The target is a resolvase HTH domain-containing protein from Vagococcus, possibly just one domain of it.

Target sequence: MKIGFIRGLTVNAEMANSCDKIIFADDTKGVSQAITAFIDEYAEEELFFQSLVELRLQISQMLPILEKANERCVTIRFIDKGHLPQLTDREYMRVLLGFSRQEKKIRSICTKESLARVRLEGTVIGRPAISTTTINEIRSLSHQHGKSIREVSAICGVSIGTVHKYAKK

Starting minibinder: GPTYPGPEISPRDKEGRLWAYYFRKRPSGRIELIRVPYEEVPERIERGSPIPIARTLAELERALQEEARAAAAQ

This is the structural model for those sequences.
Amino acid sequence: MKIGFIRGLTVNAEMANSCDKIIFADDTKGVSQAITAFIDEYAEEELFFQSLVELRLQISQMLPILEKANERCVTIRFIDKGHLPQLTDREYMRVLLGFSRQEKKIRSICTKESLARVRLEGTVIGRPAISTTTINEIRSLSHQHGKSIREVSAICGVSIGTVHKYAKK
Amino acid sequence: GPTYPGPEISPRDKEGRLWAYYFRKRPSGRIELIRVPYEEVPERIERGSPIPIARTLAELERALQEEARAAAAQ
């Protein structure tokens, strides 16, 4: 049996003329989860998508879907392969899977580089000049004991400007 | 007797076959579009299957959008 999957509630002639049954996406669930469930349910049938554009999925978002199809030994048929109409469905899936894996790898590298940059920036920026114990003492002497800024500065061993800064809440 | 959709129900496929289309709503609320060979329609109606919903693909799309609007309103 020829089973199609459509994201949303629109059908075109090509899908209607290619499929014996068309499943429309459940809006209450994530699209990737809906598609992997579709592949699991109909793994023994001929499966059809209109296009990546119809699914509104970036190639990187296809990775879990393509891995599920590969696990189940399913070749998904794409009615519109965009700029690659000369490819068979098997070749098209192989191309998409390869690019999906490459994009995942690139994103992992970029994430690691961003985290390294944040750690370096955090190390340069994030060390306070005075301890939290001293900050709490400034607040206690200022708020609970009614000491003047000058008195707190003398007791805590910090500048008048530092007392003023931390006594404010 | 009852009247059935004519041969203008949908464009012929690549093999020149005529199809009839109807919607099915699953217990989960999932909507499906089903096609059957046009020649099977009289027997299916006799067995209690719904009358096909559309004669053109534009009518199929309109009917689907109407069904979805009705489902969302509930």
């Amino acid at each position: 049996m020829k089973i199609g999957f459509i994201r949303g509630l629109t059908v075109n002639a090509e899908m209607a003329n290619s499929c014996d049954k068309i499943i429309f996406a459940d809006d209450t669930k994530g699209v990737s989860q809906a598609i992997t469930a579709f592949i699991d349910e109909y793994a023994e049938e001929e499966l059809f998508f209109q296009s990546l554009v119809e699914l509104r999925l970036q190639i990187s978002q296809m990775l879990p879907i393509l891995e599920k199809a590969n696990e189940r030994c399913v070749t998904i048929r794409f009615i519109d392969k965009g700029h690659l109409p000369q490819l068979t469905d098997r070749e098209y899936m192989r191309v998409l899977l390869g690019f999906s894996r490459q994009e995942k790898k690139i994103r992992s590298i970029c994430t690691k580089e961003s985290l390294a940059r944040v750690r370096l920036e955090g190390t340069v920026i994030g060390r306070p000049a005075i301890s939290t114990t001293t900050i709490n003492e400034i607040r206690s002497l200022s708020h609970q004991h009614g000491k003047s800024i000058r008195e707190v500065s003398a007791i805590c061993g910090v500048s008048i400007g530092t007392v003023h800064k931390y006594a404010k809440k | 007797g009852p009247t059935y959709p004519g041969p203008e129900i949908s464009p012929r496929d690549k093999e020149g076959r005529l199809w009839a289309y109807y919607f099915r709503k699953r217990p989960s609320g999932r909507i499906e579009l089903i096609r059957v060979p046009y020649e099977e329609v009289p027997e299916r109606i006799e067995r209690g299957s719904p009358i096909p919903i559309a004669r053109t693909l534009a009518e199929l799309e309109r009917a689907l959008q109407e069904e979805a609007r009705a489902a969302a309103a509930q």

All structures and binding outcomes described here were computed rather than measured.

## Mutant 1: positions 30 and 32

The first mutant changed R to L at position 30 and E to K at position 32, both in the binder's second strand. R30 had rested on target I23 and formed a salt bridge with target E41, while E32 lay against target K21 and I23.

It scored far below the starting design and could not be placed reliably on the target. Removing the salt bridge and bringing a positive charge near target K21 were both plausible causes.

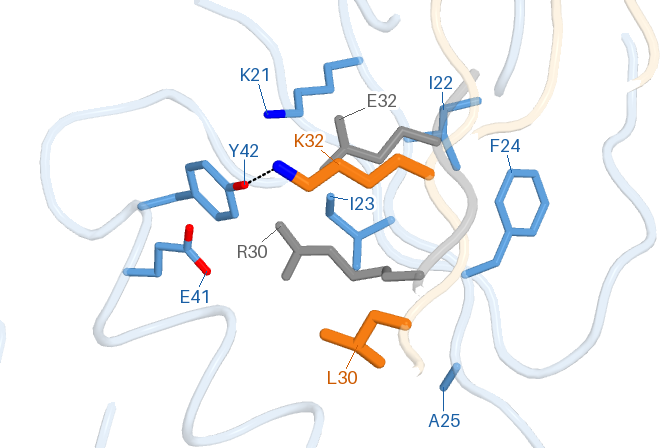
R to L at position 30 and E to K at position 32 near target K21, I23 and E41, with old side chains gray, new ones orange and target residues blue. Dashes in these pictures mark polar contacts in a single prediction; the text follows the consensus of the predictions, so the two can differ.

## Mutant 2: positions 48 and 68

Next came G to S at position 48, a loop site without lasting target contact, and A to L at position 68, where the alanine had touched target L9 from the binder's second helix.

The modelled interaction got much stronger, making this the current lead. Binder L68 covered target L9, T10, V11 and F24, and neighbouring contacts rearranged, while S48 stayed out of the interface. The larger side chain probably filled this mostly hydrophobic patch better, although the mutations were not tested separately.

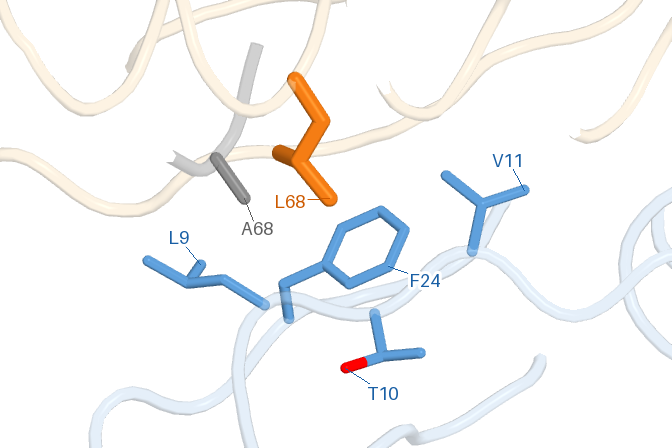
A to L at position 68, superposed beside target L9, T10, V11 and F24.

## Mutant 3: positions 21 and 67

This mutant paired Y to M at position 21 with E to Q at position 67. Y21, in the binder's first strand, had leaned on target A16 and hydrogen-bonded to its backbone; E67, in the second helix, had no consistent target partner.

It ranked far lower than the current lead, with no dependable binding mode. Either mutation, or the combination, could have been responsible, and the contacts did not settle which.

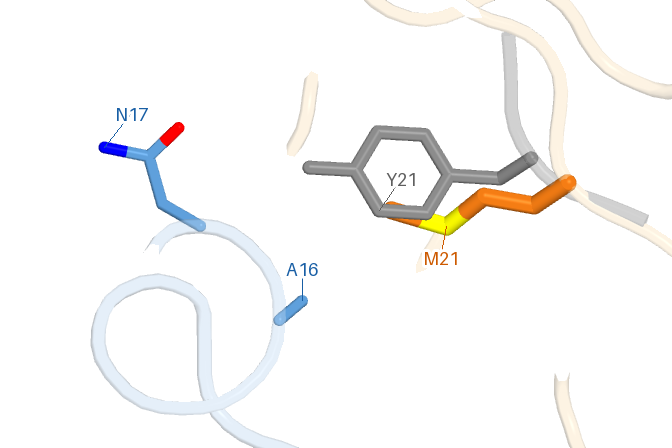
Y to M at position 21 beside target A16 and N17.

## Mutant 4: positions 32 and 35

The binder's second strand received E to G at position 32 and R to K at position 35. E32 had touched target I23. R35 had hydrogen-bonded to the backbones of target N17 and C19, and held target D20 through both backbone pairing and a salt bridge.

The pair scored far below the current lead, and its placement was uncertain. Lysine keeps the charge but probably could not reproduce arginine's spread of hydrogen bonds, and glycine may have loosened the strand.

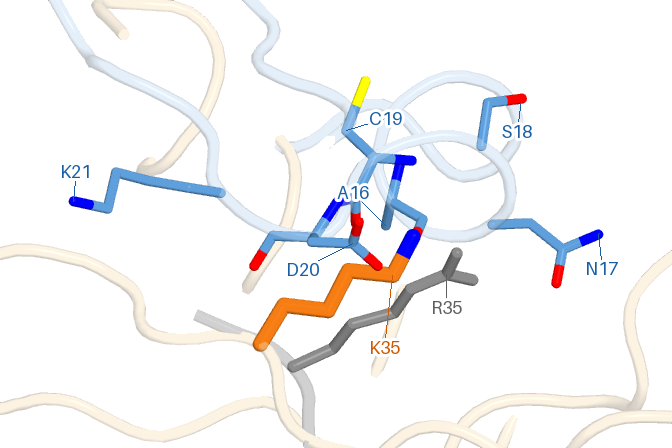
R to K at position 35, superposed near target N17, C19 and D20.

## Mutant 5: positions 30, 34 and 65

Three mutations came together: R to E at position 30, I to F at position 34 and Q to N at position 65. Binder R30 had contacted target I23 and E41, and I34 had grazed target D20 and K21. Binder Q65 had lain against target T10 and V11, hydrogen-bonding to the backbones of L9 and V11.

The modelled interaction became much weaker, and no convincing complex emerged. Glutamate may have repelled target E41, and the shorter asparagine may have fallen short of the target loop.

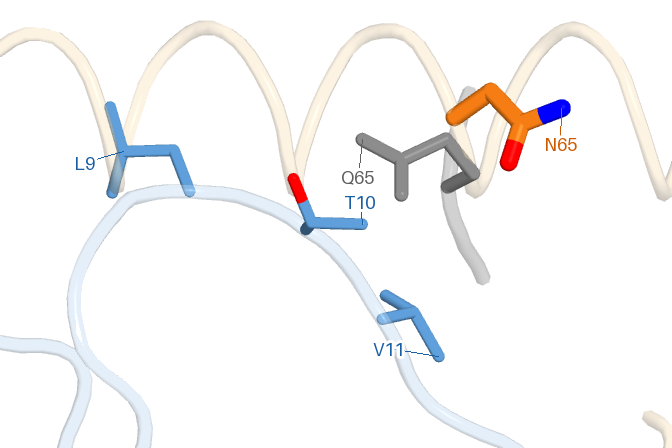
Q to N at position 65, superposed beside target L9, T10 and V11.

## Mutant 6: positions 23 and 33

Here the mutations were F to W at position 23 and L to Q at position 33. Both old side chains had touched target F24, and binder L33 also sat against target I22 and paired with its backbone.

This mutant ranked far lower and had no trustworthy docked arrangement. A polar glutamine probably suited that hydrophobic surface poorly, and tryptophan may have crowded it.

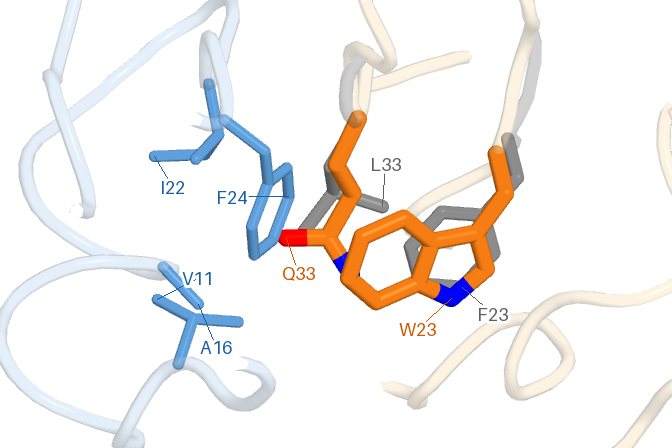
F to W at position 23 and L to Q at position 33 near target I22 and F24.

## Mutant 7: positions 46 and 57

E to R at position 46 was combined with L to D at position 57. E46, in the binder's first helix, had made no regular target contact; L57, in the second, had rested on target N17.

The mutant scored above the current lead and replaced it. Binder D57 hydrogen-bonded to target N17 and touched A13, while R46 found no partner. A carboxylate plausibly suited the asparagine's amide better than leucine had, though an indirect contribution from R46 remained possible.

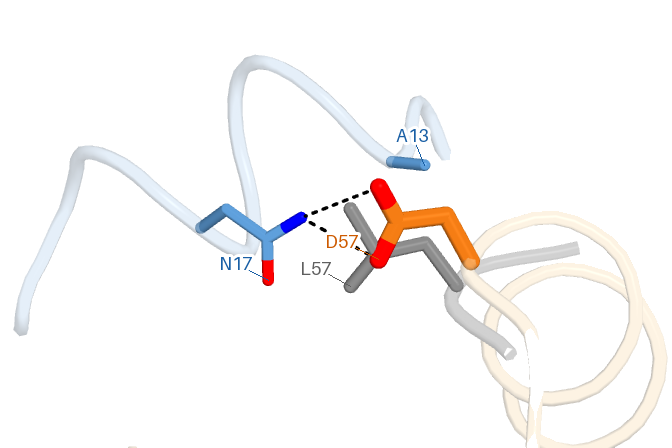
L to D at position 57 beside target A13 and N17.

## Mutant 8: positions 8, 21 and 52

This mutant carried E to I at position 8, Y to M at position 21 and P to V at position 52. Binder loop residues E8 and P52 had no persistent target contacts, while Y21 had its packing and hydrogen bond at target A16.

It ranked higher, and all three mutations were carried forward. Binder M21 still touched target A16, without the hydrogen bond, and neither loop site joined the interface, so the contacts did not explain the gain. The same methionine had appeared in mutant 3, suggesting that the earlier loss depended on Q67 or on the surrounding sequence.

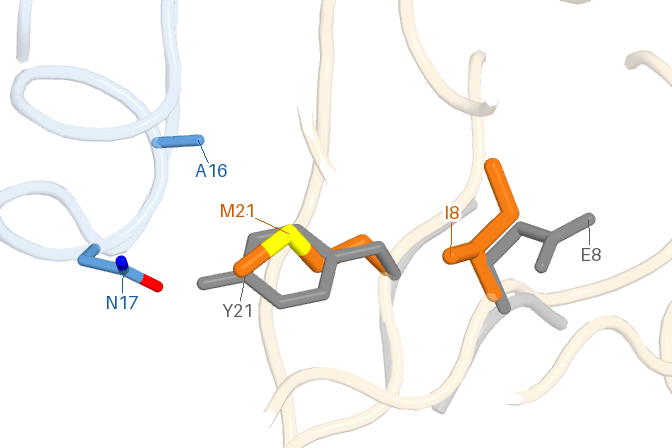
Y to M at position 21 and E to I at position 8, shown with target A16 and N17.

## Mutant 9: positions 30 and 35

The next pair was R to N at position 30 and R to Y at position 35. Binder R30 by now touched only target I23, while R35 bonded to target N17, C19 and D20.

The modelled interaction weakened sharply. Binder N30 kept the contact with target I23 and added hydrogen bonds to the backbones of D26 and A34, but binder Y35 no longer engaged the target. Losing the arginine's network apparently outweighed those gains and the new salt bridges elsewhere.

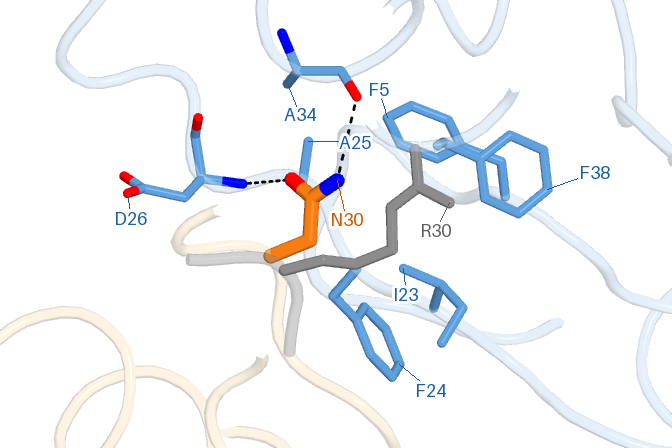
R to N at position 30, superposed near target I23, D26 and A34.

## Mutant 10: positions 32, 33 and 60

This one combined E to K at position 32, L to F at position 33 and L to F at position 60. Binder E32 had touched target I23, L33 had sat on target I22 and F24, and L60 had only brushed target A13 and N17.

It scored far below the current lead. Yet K32 still met target I23, F33 added target A16 and K21, and F60 settled against target A13, A16 and N17. The contacts gave no clear explanation; crowding by the rings or the charge reversal near target K21 may have mattered.

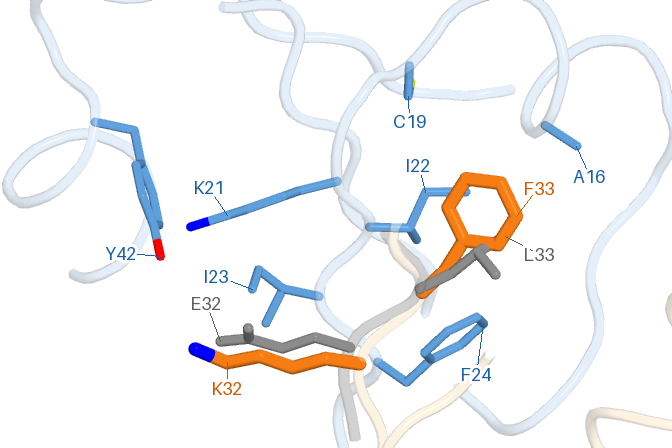
L to F at position 33 and E to K at position 32 near target A16, K21, I22, I23 and F24.

## Mutant 11: positions 23 and 33

F to L at position 23 accompanied L to Q at position 33, replacing binder side chains that together had covered target I22 and F24.

The result ranked far lower. The binder docked differently, and neither new residue held on to the target. As in mutant 6, glutamine was a likely culprit, but position 23 had again changed with it.

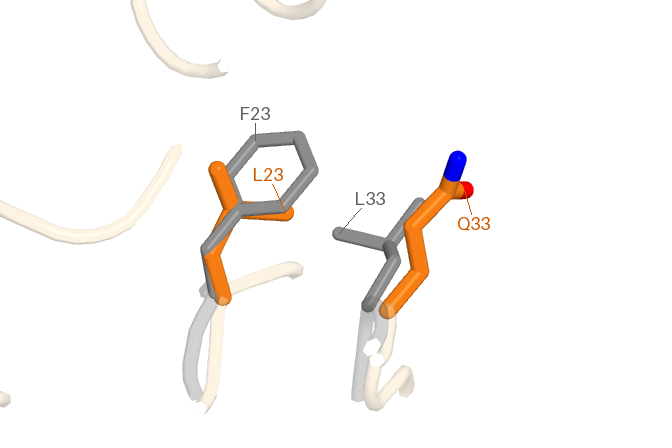
F to L at position 23 and L to Q at position 33, superposed, with no target residue near enough to draw.

## Mutant 12: positions 23 and 64

The mutations were F to E at position 23 and L to A at position 64. Binder F23 had met target F24, and L64 had leaned on target V11.

A much weaker modelled interaction followed, without a credible placement. Both mutations removed hydrophobic bulk, and a charge beside target F24 would probably have been costly to bury.

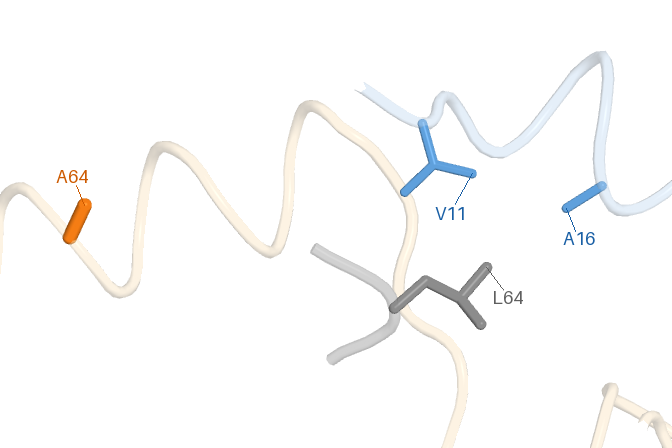
L to A at position 64, superposed beside target V11 and A16.

## Mutant 13: positions 33 and 64

L to T at position 33 came with L to W at position 64. The first leucine had contacted target I22 and F24, the second target V11.

This mutant scored far below the current lead, and its position on the target was unresolved. Threonine may have been too small and polar for its site, and tryptophan too large for the other.

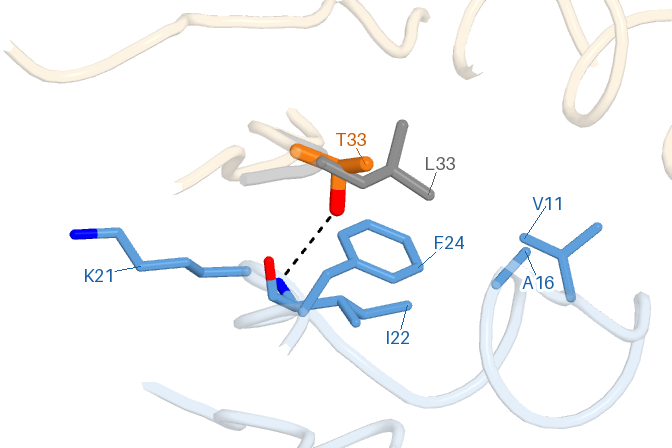
L to T at position 33 near target I22 and F24.

## Mutant 14: positions 34 and 35

Adjacent binder residues changed, I to Q at position 34 and R to L at position 35. I34 had lain against target K21, and R35 had linked target N17, C19 and D20.

The pair ranked far lower. Q34 still touched target K21, and L35 kept the backbone pairing with target D20 and reached A16, but the arginine's salt bridge and side-chain hydrogen bonds were gone. That suggested backbone pairing and packing were insufficient here.

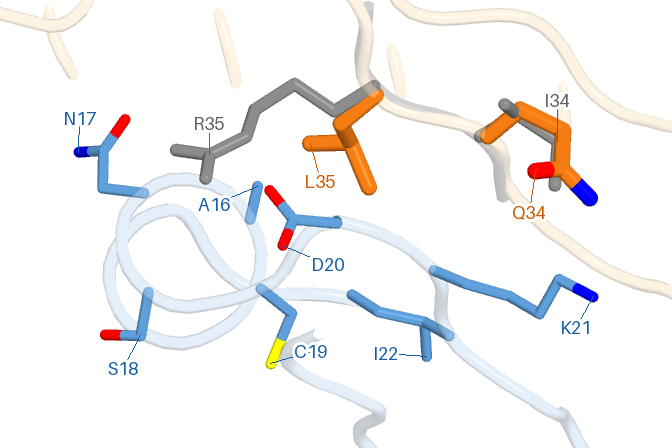
I to Q at position 34 and R to L at position 35 near target N17, C19, D20 and K21.

## Mutant 15: positions 23 and 32

This mutant made F to Y at position 23 and E to R at position 32, whose original side chains had touched target F24 and I23, respectively.

The modelled interaction got far weaker, leaving no reliable complex to inspect. The added hydroxyl may have been hard to bury, and arginine may have repelled target K21.

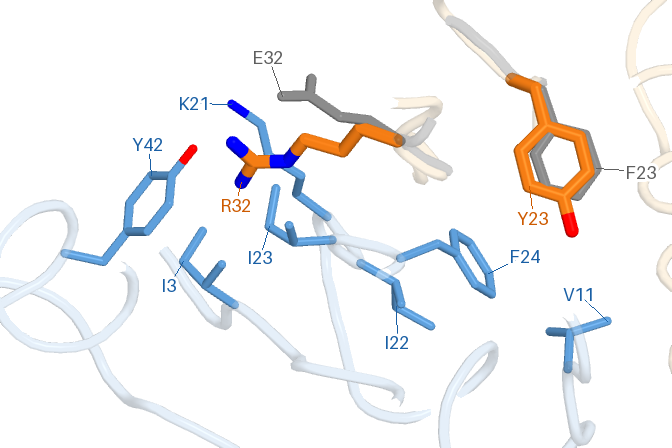
F to Y at position 23 and E to R at position 32, superposed near target K21, I23 and F24.

## Mutant 16: positions 21 and 68

M to A at position 21 was paired with L to A at position 68. Binder M21 had rested on target A16, and L68 had spanned target L9, T10, V11 and F24.

It scored below the current lead. Binder A21 lost touch with the target, A68 only skimmed target L9, and R35 lost its salt bridge to target D20. The longer side chains probably helped seat the whole interface, though their shares could not be separated.

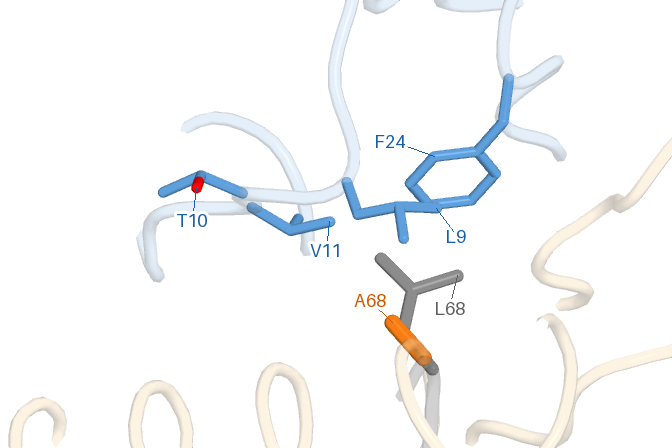
L to A at position 68 beside target L9, T10, V11 and F24.

## What the target wants

The best design was mutant 8, which included the mutations of mutants 2 and 7 and ranked far higher than the start.

Final sequence: GPTYPGPIISPRDKEGRLWAMYFRKRPSGRIELIRVPYEEVPERIRRSSPIVIARTDAELERALQEELRAAAAQ

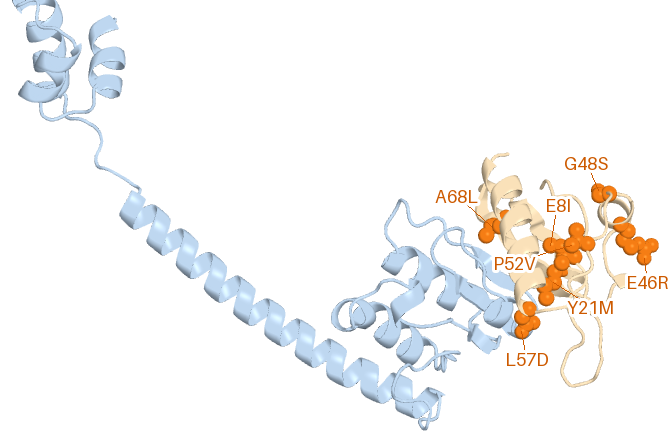
The final complex, with the target pale blue, the binder pale orange and side chains that differ from the start as orange spheres.

The predictions favored a binder strand whose positions 31, 33 and 35 paired with the backbones of target F24, I22 and D20. Arginine was preferred at binder position 35, to reach target N17, C19 and D20, as were leucine at 33 and phenylalanine at 23 against the hydrophobic surface around target F24. Binder R30 and E32 were retained over target I23.

On the binder's second helix, the predictions favored leucines at 64 and 68 against the target's L9 to V11 loop, glutamine at 65 to bond with that loop's backbone, and aspartate at 57 facing target N17. Methionine at binder position 21 sufficed to cover target A16.

They disfavored mutants that replaced binder R35, put a positive charge or glycine at 32, or altered the size or polarity of 23, 33 or 64. Since every mutant carried several mutations, each of these single-position preferences remains an inference.